A tryptophan on one helix dominated the binding site of the target, an HTH MerR-type domain-containing protein from Actinomycetes. The starting design was a 79-residue helical minibinder. All structures, and all gains, losses and neutral effects described here, were computational estimates rather than measurements.

Target sequence: MTVMETTATTADTCAGPEPAARRPDGRDQYTISEVVAFTGLTAHTLRWYERIGLMPHIDRSHTGQRRYTNRDLDWLDLVGKLRLTGMPVAGMVRYAEMVREGDHTYTDRFELLEATRRDVRERIAELQDTLAVLDRKINFYADAGRALASERS

Starting design: MSSSSSLDFLVDLMFQVVREAASGLFSISQMKKLLDAFDDMLKEAEESDDPEDEEIVEVLTALISLLYAFLRRAKASDD

This is the structural model for those sequences.
Amino acid sequence: MTVMETTATTADTCAGPEPAARRPDGRDQYTISEVVAFTGLTAHTLRWYERIGLMPHIDRSHTGQRRYTNRDLDWLDLVGKLRLTGMPVAGMVRYAEMVREGDHTYTDRFELLEATRRDVRERIAELQDTLAVLDRKINFYADAGRALASERS
Amino acid sequence: MSSSSSLDFLVDLMFQVVREAASGLFSISQMKKLLDAFDDMLKEAEESDDPEDEEIVEVLTALISLLYAFLRRAKASDD
Repeated sequence: MTVMETTATTADTCAGPEPAARRPDGRDQYTISEVVAFTGLTAHTLRWYERIGLMPHIDRSHTGQRRYTNRDLDWLDLVGKLRLTGMPVAGMVRYAEMVREGDHTYTDRFELLEATRRDVRERIAELQDTLAVLDRKINFYADAGRALASERS
Repeated sequence: MSSSSSLDFLVDLMFQVVREAASGLFSISQMKKLLDAFDDMLKEAEESDDPEDEEIVEVLTALISLLYAFLRRAKASDD
């Protein structure tokens, strides 16, 4: 993937890091060090992801070195987003298992992601309710402050 | 990259997995697989010359102990 979000959030590096675009499909073989550079995840984290079953499949070279693809980079991005939804790691490991098992698990994958979508929608609704409470409090203090300032002047 | 920053991320993920095991989100079979994965990482870290891996060794040792305790609890309640 691209260079880390931290590079993108560093104000002056401009339009995001570049370099580089991913390699074209069919020629997309990345070492673990290149994936570290793209994602900002450490090599320890990437190896741990694989060992706990969080990655569906990582190819190996004839010397046993990991070879990541554009699909693996897409998967890592998806995992990052799923973590933001609050999906448990257990859920993400189960999802990776379903992918490894093949197309017969499509219905199970749908059900897992649908449940996650429902949970995300509930959290959004709760935050919107909290925001409404904050708006009412902010408006009250703004009005009271103006009223008080007018009476003292 | 600061080693403490990257180590903090990994450690947080490991604690999250152990909390999920404590909450019953992993089956007995899955907890055994987690223990194997953590043990493999511990052995790798113990053989590493990287000083940062000493902290990983300490964290993994503690978390492996917790996972065993949760596994024993799950087996005891499973009759």

On the target, Trp48 shared its helix with His44, Thr45, Arg47, Tyr49, Arg51 and Ile52, while Leu41, Arg83 and the Pro88–Val89–Ala90 segment extended the site. The binder's first helix ran past Thr45, Trp48 and Val89, its second faced Trp48, Arg47, Arg51 and Ile52, and its third reached His44. Each trial edited the working design, meaning the best design up to that point, and was compared with it. All edits were in the binder.

In trial 1, Glu54→Lys was predicted to preserve affinity for the target. Neither side chain at this third-helix position made steady contact with the target, which probably explained why the charge reversal was tolerated. Binder Gln16 gained a hydrogen bond to target Arg83, without evident benefit. The starting design was retained.

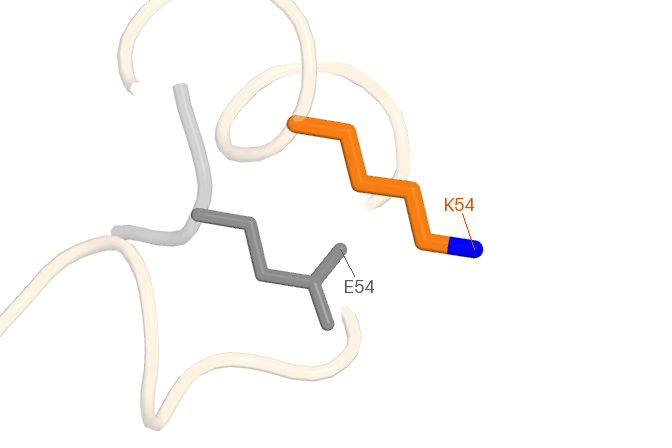
Glu54→Lys, with no target residue near enough to draw; close-ups show the old side chain in gray, the new one in orange and target residues in blue. The close-ups each come from a single predicted structure, whose polar contacts are dashed; some don't hold up in repeat predictions, and the text doesn't count them.

Leu13→Gln and Glu44→His, in trial 2, left modelled binding about as tight as before. In the first helix, Leu13 had touched target Trp48, Tyr49 and Arg83, whereas glutamine reached only Trp48. In the second, histidine gave up the salt bridges from Glu44 to target Arg47 and Arg51 and merely grazed Arg47. Binder Gln16 also left target Val89. These contacts therefore appeared dispensable, although neither edit was kept.

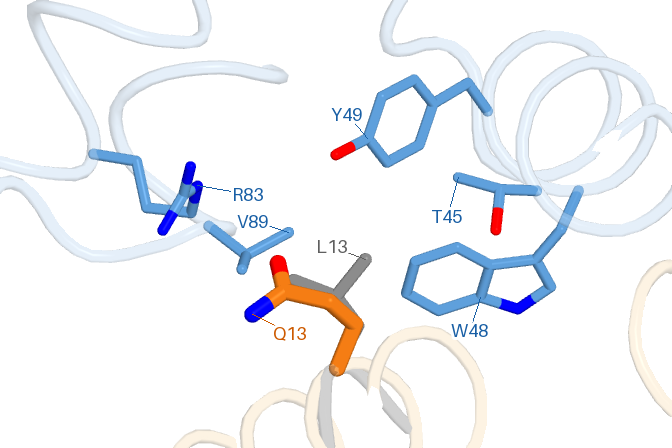
Leu13→Gln among target Thr45, Trp48, Tyr49, Arg83 and Val89.

For Phe9→Tyr with Leu13→Lys, in trial 3, the model indicated a much weaker interface. First-helix Phe9 had rested against target Leu41, Thr45 and Arg83; tyrosine formed hydrogen bonds to Tyr49 and Arg83 but lost Leu41. Lys13 kept the Trp48 contact while placing a positive charge near target Arg83. Repulsion was a plausible cause, though the tyrosine may have contributed, and both edits were discarded.

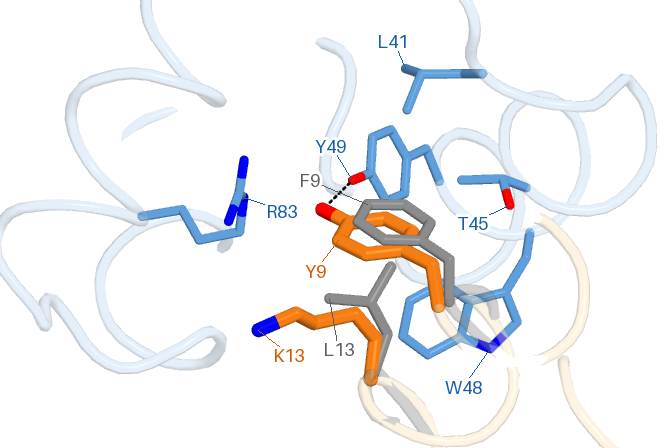
Phe9→Tyr and Leu13→Lys with target Leu41, Thr45, Trp48, Tyr49 and Arg83.

Trial 4 combined Met1→Ser with Glu44→Asp, and the computed effect on complex formation was neutral. The binder's first residue had no stable target contact in either form. The shorter aspartate kept the salt bridge to target Arg51 but not the one to Arg47, again suggesting some latitude at position 44. The working design was unchanged.

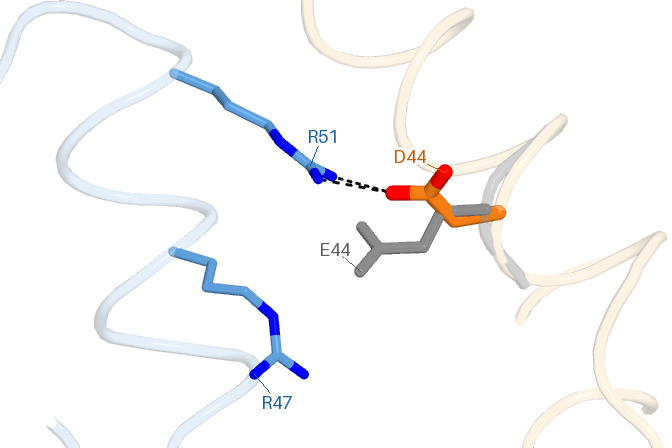
Glu44→Asp beside target Arg47 and Arg51.

Leu10→Gln, in trial 5, was predicted to reduce affinity and was not adopted. From the first helix, leucine had fitted against target His44, Thr45 and Trp48, while glutamine only brushed His44. A polar amide was presumably a poor substitute for a branched hydrocarbon against these rings.

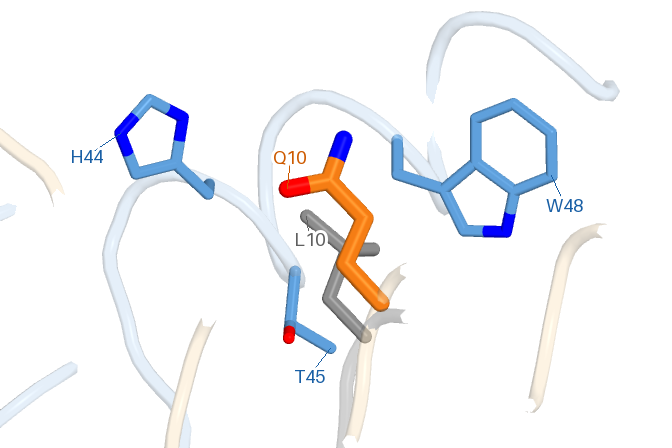
Leu10→Gln with target His44, Thr45 and Trp48.

With Leu13→Glu and Asp40→Gln in trial 6, the binder was expected to hold the target about as tightly. Glu13 lost target Tyr49 but stayed against Trp48 and Arg83, forming a salt bridge with the arginine. Second-helix position 40 touched target Arg51 only lightly before and after. Elsewhere, binder Gln16 lost Val89 and binder Glu44 lost its bridge to Arg47. The tolerance of glutamate was consistent with a charge conflict for lysine at position 13, but the edits were not carried forward.

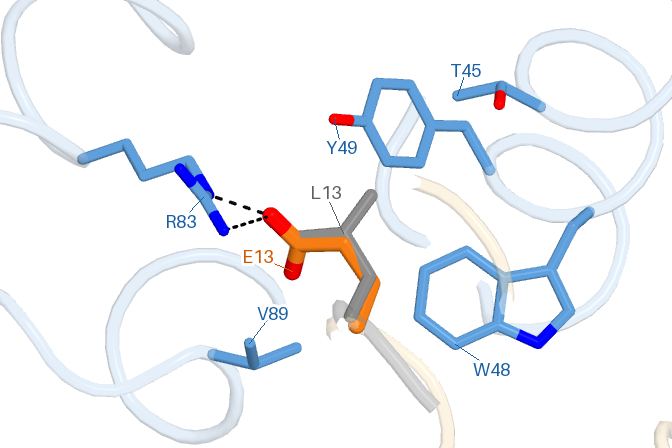
Leu13→Glu among target Thr45, Trp48, Tyr49, Arg83 and Val89.

In trial 7, Phe38→Arg greatly weakened the modelled interface and was rejected. The second-helix phenylalanine had lain against target Trp48, which arginine scarcely reached. New contacts from binder Phe26 to target Val89 and from binder Asp53 to target His44 did not compensate. The edit probably replaced favorable aromatic packing with a charge that was costly to bury.

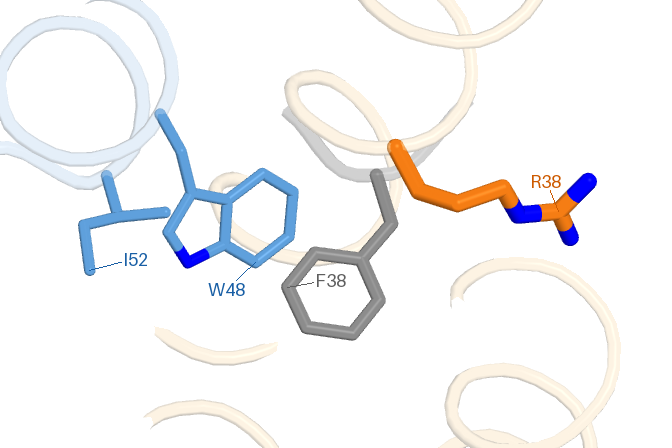
Phe38→Arg near target Trp48 and Ile52.

The predicted consequence of Leu34→Phe with Glu44→Asp, in trial 8, was a loss in binding. Second-helix position 34 met target Ile52 with either side chain, but Asp44 now had no lasting target contact. Because aspartate had been tolerated in trial 4, the bulkier ring may have displaced the helix, although it was not tested alone. Neither edit was retained.

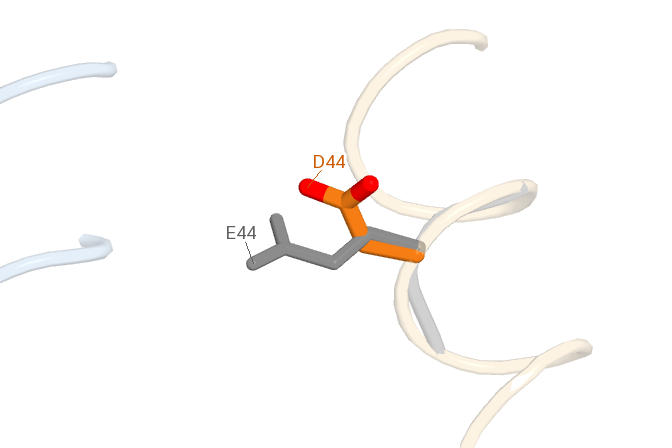
Glu44→Asp, with the old binder laid onto the new pose and no target residue close enough to draw.

Ile56→Leu, in trial 9, was predicted to enhance affinity and entered the working design. Both isomers contacted target His44 from the third helix, so the contacts did not explain the gain. Leucine branches farther from the backbone and generally favors helices more than isoleucine does, either of which might have helped.

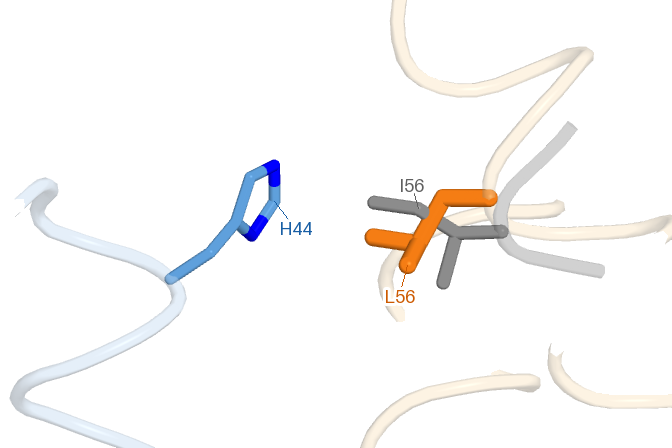
Ile56→Leu beside target His44.

Ser6→Gln and Val17→Thr, in trial 10, left computed binding essentially as tight. In the N-terminal loop, glutamine turned a marginal contact with target Thr42 into a fuller one. In the first helix, Val17 had touched target Trp48 and Val89; the similarly sized threonine kept only Trp48, while binder Phe26 picked up Val89. The pair was not adopted.

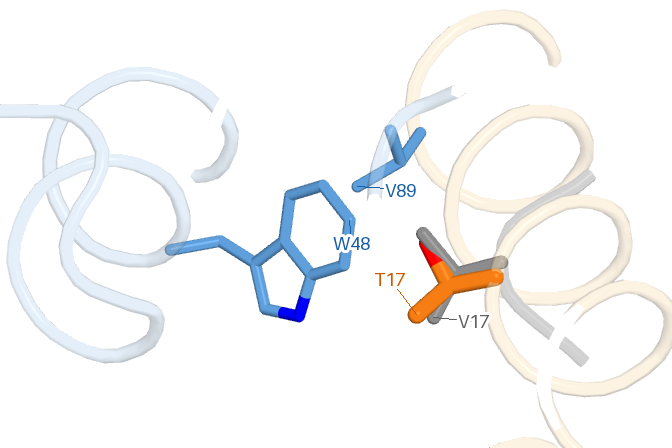
Val17→Thr with target Trp48 and Val89.

According to the model, Glu20→His with Leu34→Val weakened the interface in trial 11. First-helix Glu20 had lain against target Pro88 and Val89 and hydrogen-bonded to the backbone of Val89 and Ala90. Histidine merely touched Ala90, and the shorter Val34 no longer reached target Ile52. Neighboring contacts also shifted, with binder Leu25 leaving target Pro88. Either edit could have caused the decline, and both were dropped.

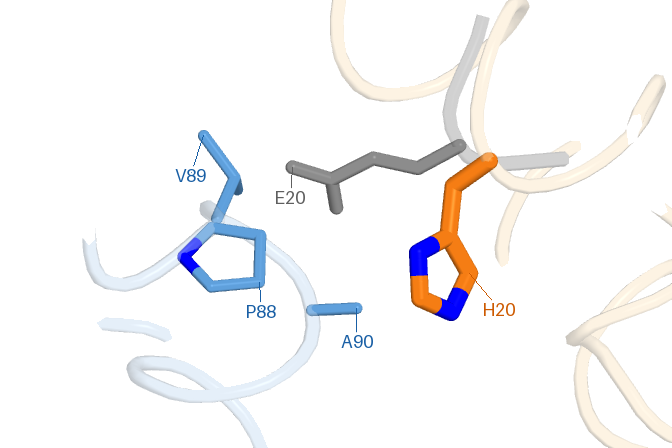
Glu20→His at target Pro88, Val89 and Ala90.

Trial 12 introduced Val17→Leu, for a computed loss in complex formation. Leucine touched target Trp48 and Val89 just as valine had, although binder Asp40 lost contact with target Arg51. The contacts offered little explanation, but the earlier tolerance of threonine suggested that this space suited a small, β-branched side chain. Valine stayed.

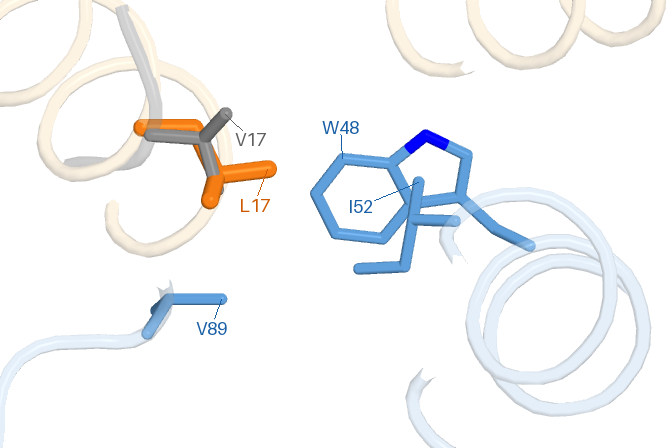
Val17→Leu among target Trp48, Ile52 and Val89.

Lys33→Gln, in trial 13, was predicted to maintain affinity. The second-helix lysine had made no consistent target contact, and glutamine only skimmed target Arg51, Ile52 and Gly53. Such peripheral contacts apparently added little, and the edit was set aside.

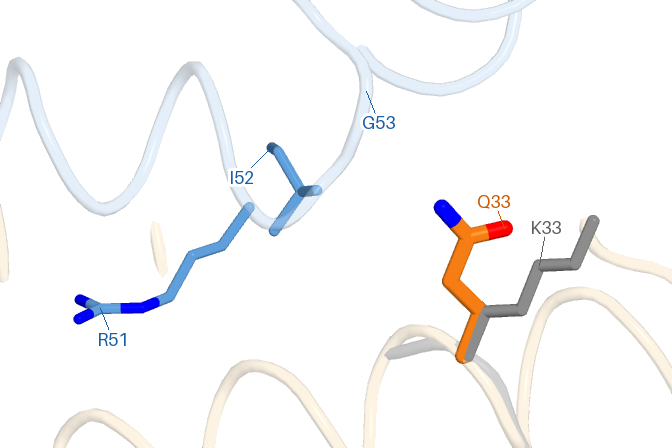
Lys33→Gln near target Arg51, Ile52 and Gly53.

Phe9→Ala with Glu20→Gln, in trial 14, left the binder far less tightly bound in the prediction. Alanine lost the ring's contacts with target Leu41, Thr45 and Arg83, and binder Gln16 left target Val89. Gln20 reproduced the glutamate's packing and its backbone hydrogen bonds to Val89 and Ala90. Removal of the ring was thus the likelier cause, though the lost charge could not be excluded. Neither edit was kept.

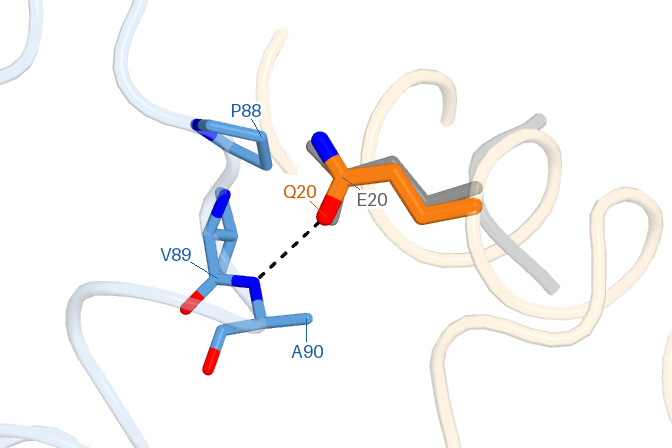
Glu20→Gln at target Pro88, Val89 and Ala90.

In trial 15, Val17→Thr with Met41→Ser strengthened the modelled interface, and both joined Leu56 in the working design. Thr17 again kept target Trp48 and released Val89. Second-helix Met41, which by then lay against target His44 and Trp48, gave way to a serine that hydrogen-bonded to Arg51, and binder Glu44 settled against target Arg47. Threonine had been neutral alongside a different edit in trial 10, pointing to the serine or the combination, but serine was never tested alone.

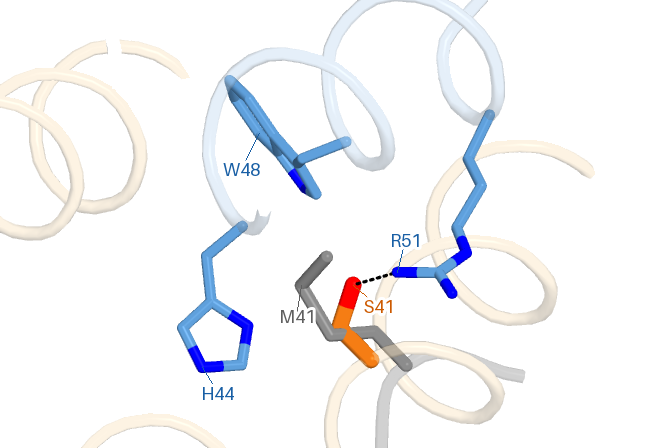
Met41→Ser with target His44, Trp48 and Arg51.

Ser3→Phe and Ser6→Pro, in trial 16, made no appreciable difference to predicted complex formation. Position 3 remained without a steady target partner, while proline met target Thr42 more fully than serine had. As with glutamine earlier, this extra contact from the N-terminal loop brought no apparent advantage, and both serines stayed.

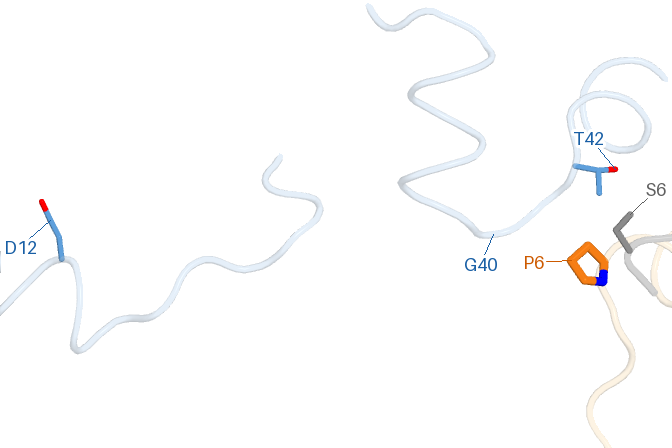
Ser6→Pro near target Asp12, Gly40 and Thr42.

Ala37→Ser with Glu44→Pro, in trial 17, was predicted to lower affinity. Second-helix Ala37 had touched target Arg51 and Ile52, and serine kept only Arg51. Glu44 had been hydrogen-bonded to target His44 and salt-bridged to Arg47 and Arg51, whereas proline made just a glancing contact with Arg51. Since histidine had been tolerated there earlier without salt bridges, helix distortion by proline or the loss of Ile52 may have mattered more. Both edits were rejected.

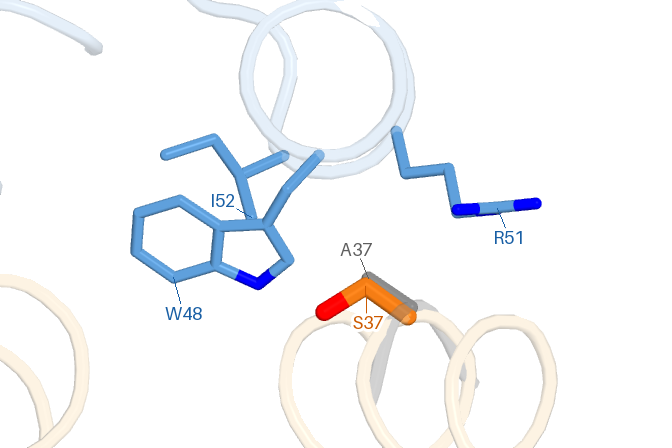
Ala37→Ser with target Trp48, Arg51 and Ile52.

Met14→Val, in trial 18, left the binder with a much looser predicted hold on the target and was discarded. Both first-helix side chains touched target Trp48, and binder Ser6 even gained contact with target Thr42, so the contacts did not account for the loss. The long, flexible methionine may have filled space beside the indole that valine could not.

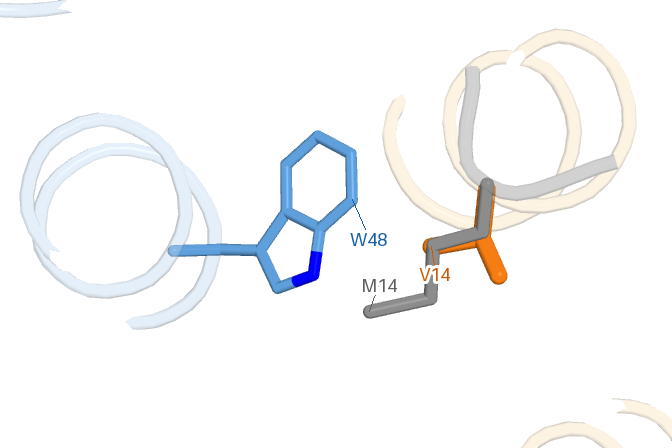
Met14→Val beside target Trp48.

For Glu20→Arg with Asp40→Gln, in trial 19, the model indicated a severely weakened interface, and neither edit was kept. The variant could not be placed reliably on the target, so its contacts were unknown. Glu20 had bonded to the backbone of target Val89 and Ala90, and Asp40 had rested against target Arg51. Gln40 had been tolerated in an earlier background, making the arginine the stronger suspect: unlike glutamate or glutamine, its side chain cannot accept hydrogen bonds from backbone amides.

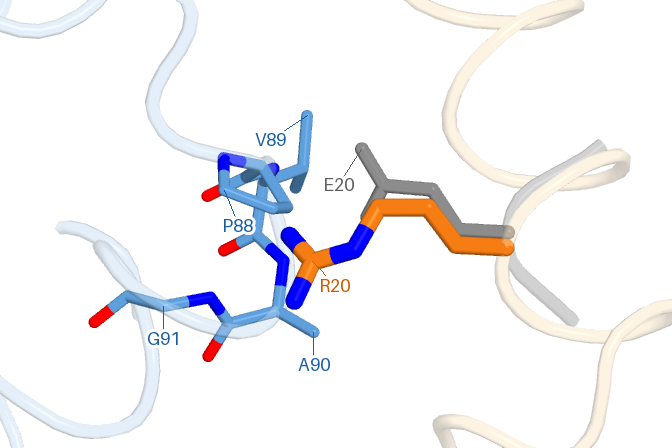
Glu20→Arg, with the variant laid onto the earlier design's pose, near target Pro88, Val89, Ala90 and Gly91.

The best design overall came from trial 15 and carried Val17→Thr, Met41→Ser and Ile56→Leu. It was predicted to bind better than the starting design, with a confidently modelled interface.

Final design: MSSSSSLDFLVDLMFQTVREAASGLFSISQMKKLLDAFDDSLKEAEESDDPEDEELVEVLTALISLLYAFLRRAKASDD

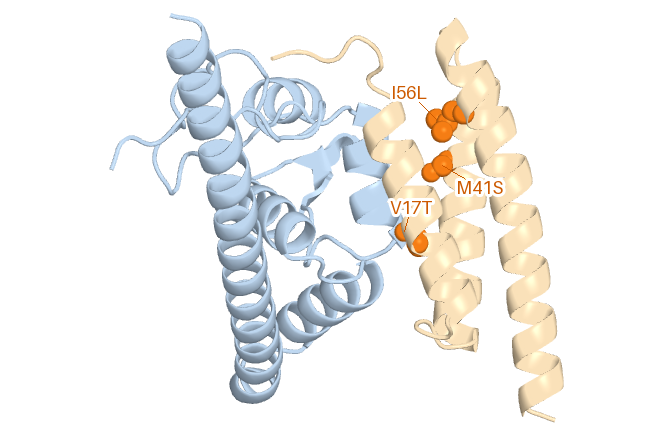
The whole final complex, with the target in pale blue, the binder in pale orange and side chains that differ from the start as orange spheres.

Overall, the predictions favored a nonpolar cluster around target Trp48, built from binder Leu10, Met14 and Phe38, with a small β-branched residue at position 17. On less direct evidence from paired edits, they also favored Phe9 against target Leu41, Thr45 and Arg83, and Leu34 and Ala37 against target Ile52. Leucine was preferred to isoleucine at position 56, beside target His44. The favored polar features were a hydrogen-bond acceptor at position 20 for the backbone of target Val89 and Ala90, with glutamate the best supported, and serine at position 41 facing target Arg51, in combination with Thr17.

The predictions argued against glutamine at position 10, valine at 14, leucine at 17 and arginine at 38. Less conclusively, they disfavored removing the ring at 9, placing a positive charge at 13 or 20, resizing Leu34 and putting proline at 44. Positions 13 and 44 otherwise accepted some polar replacements, and edits at the N terminus or at positions 33 and 54 made little computed difference.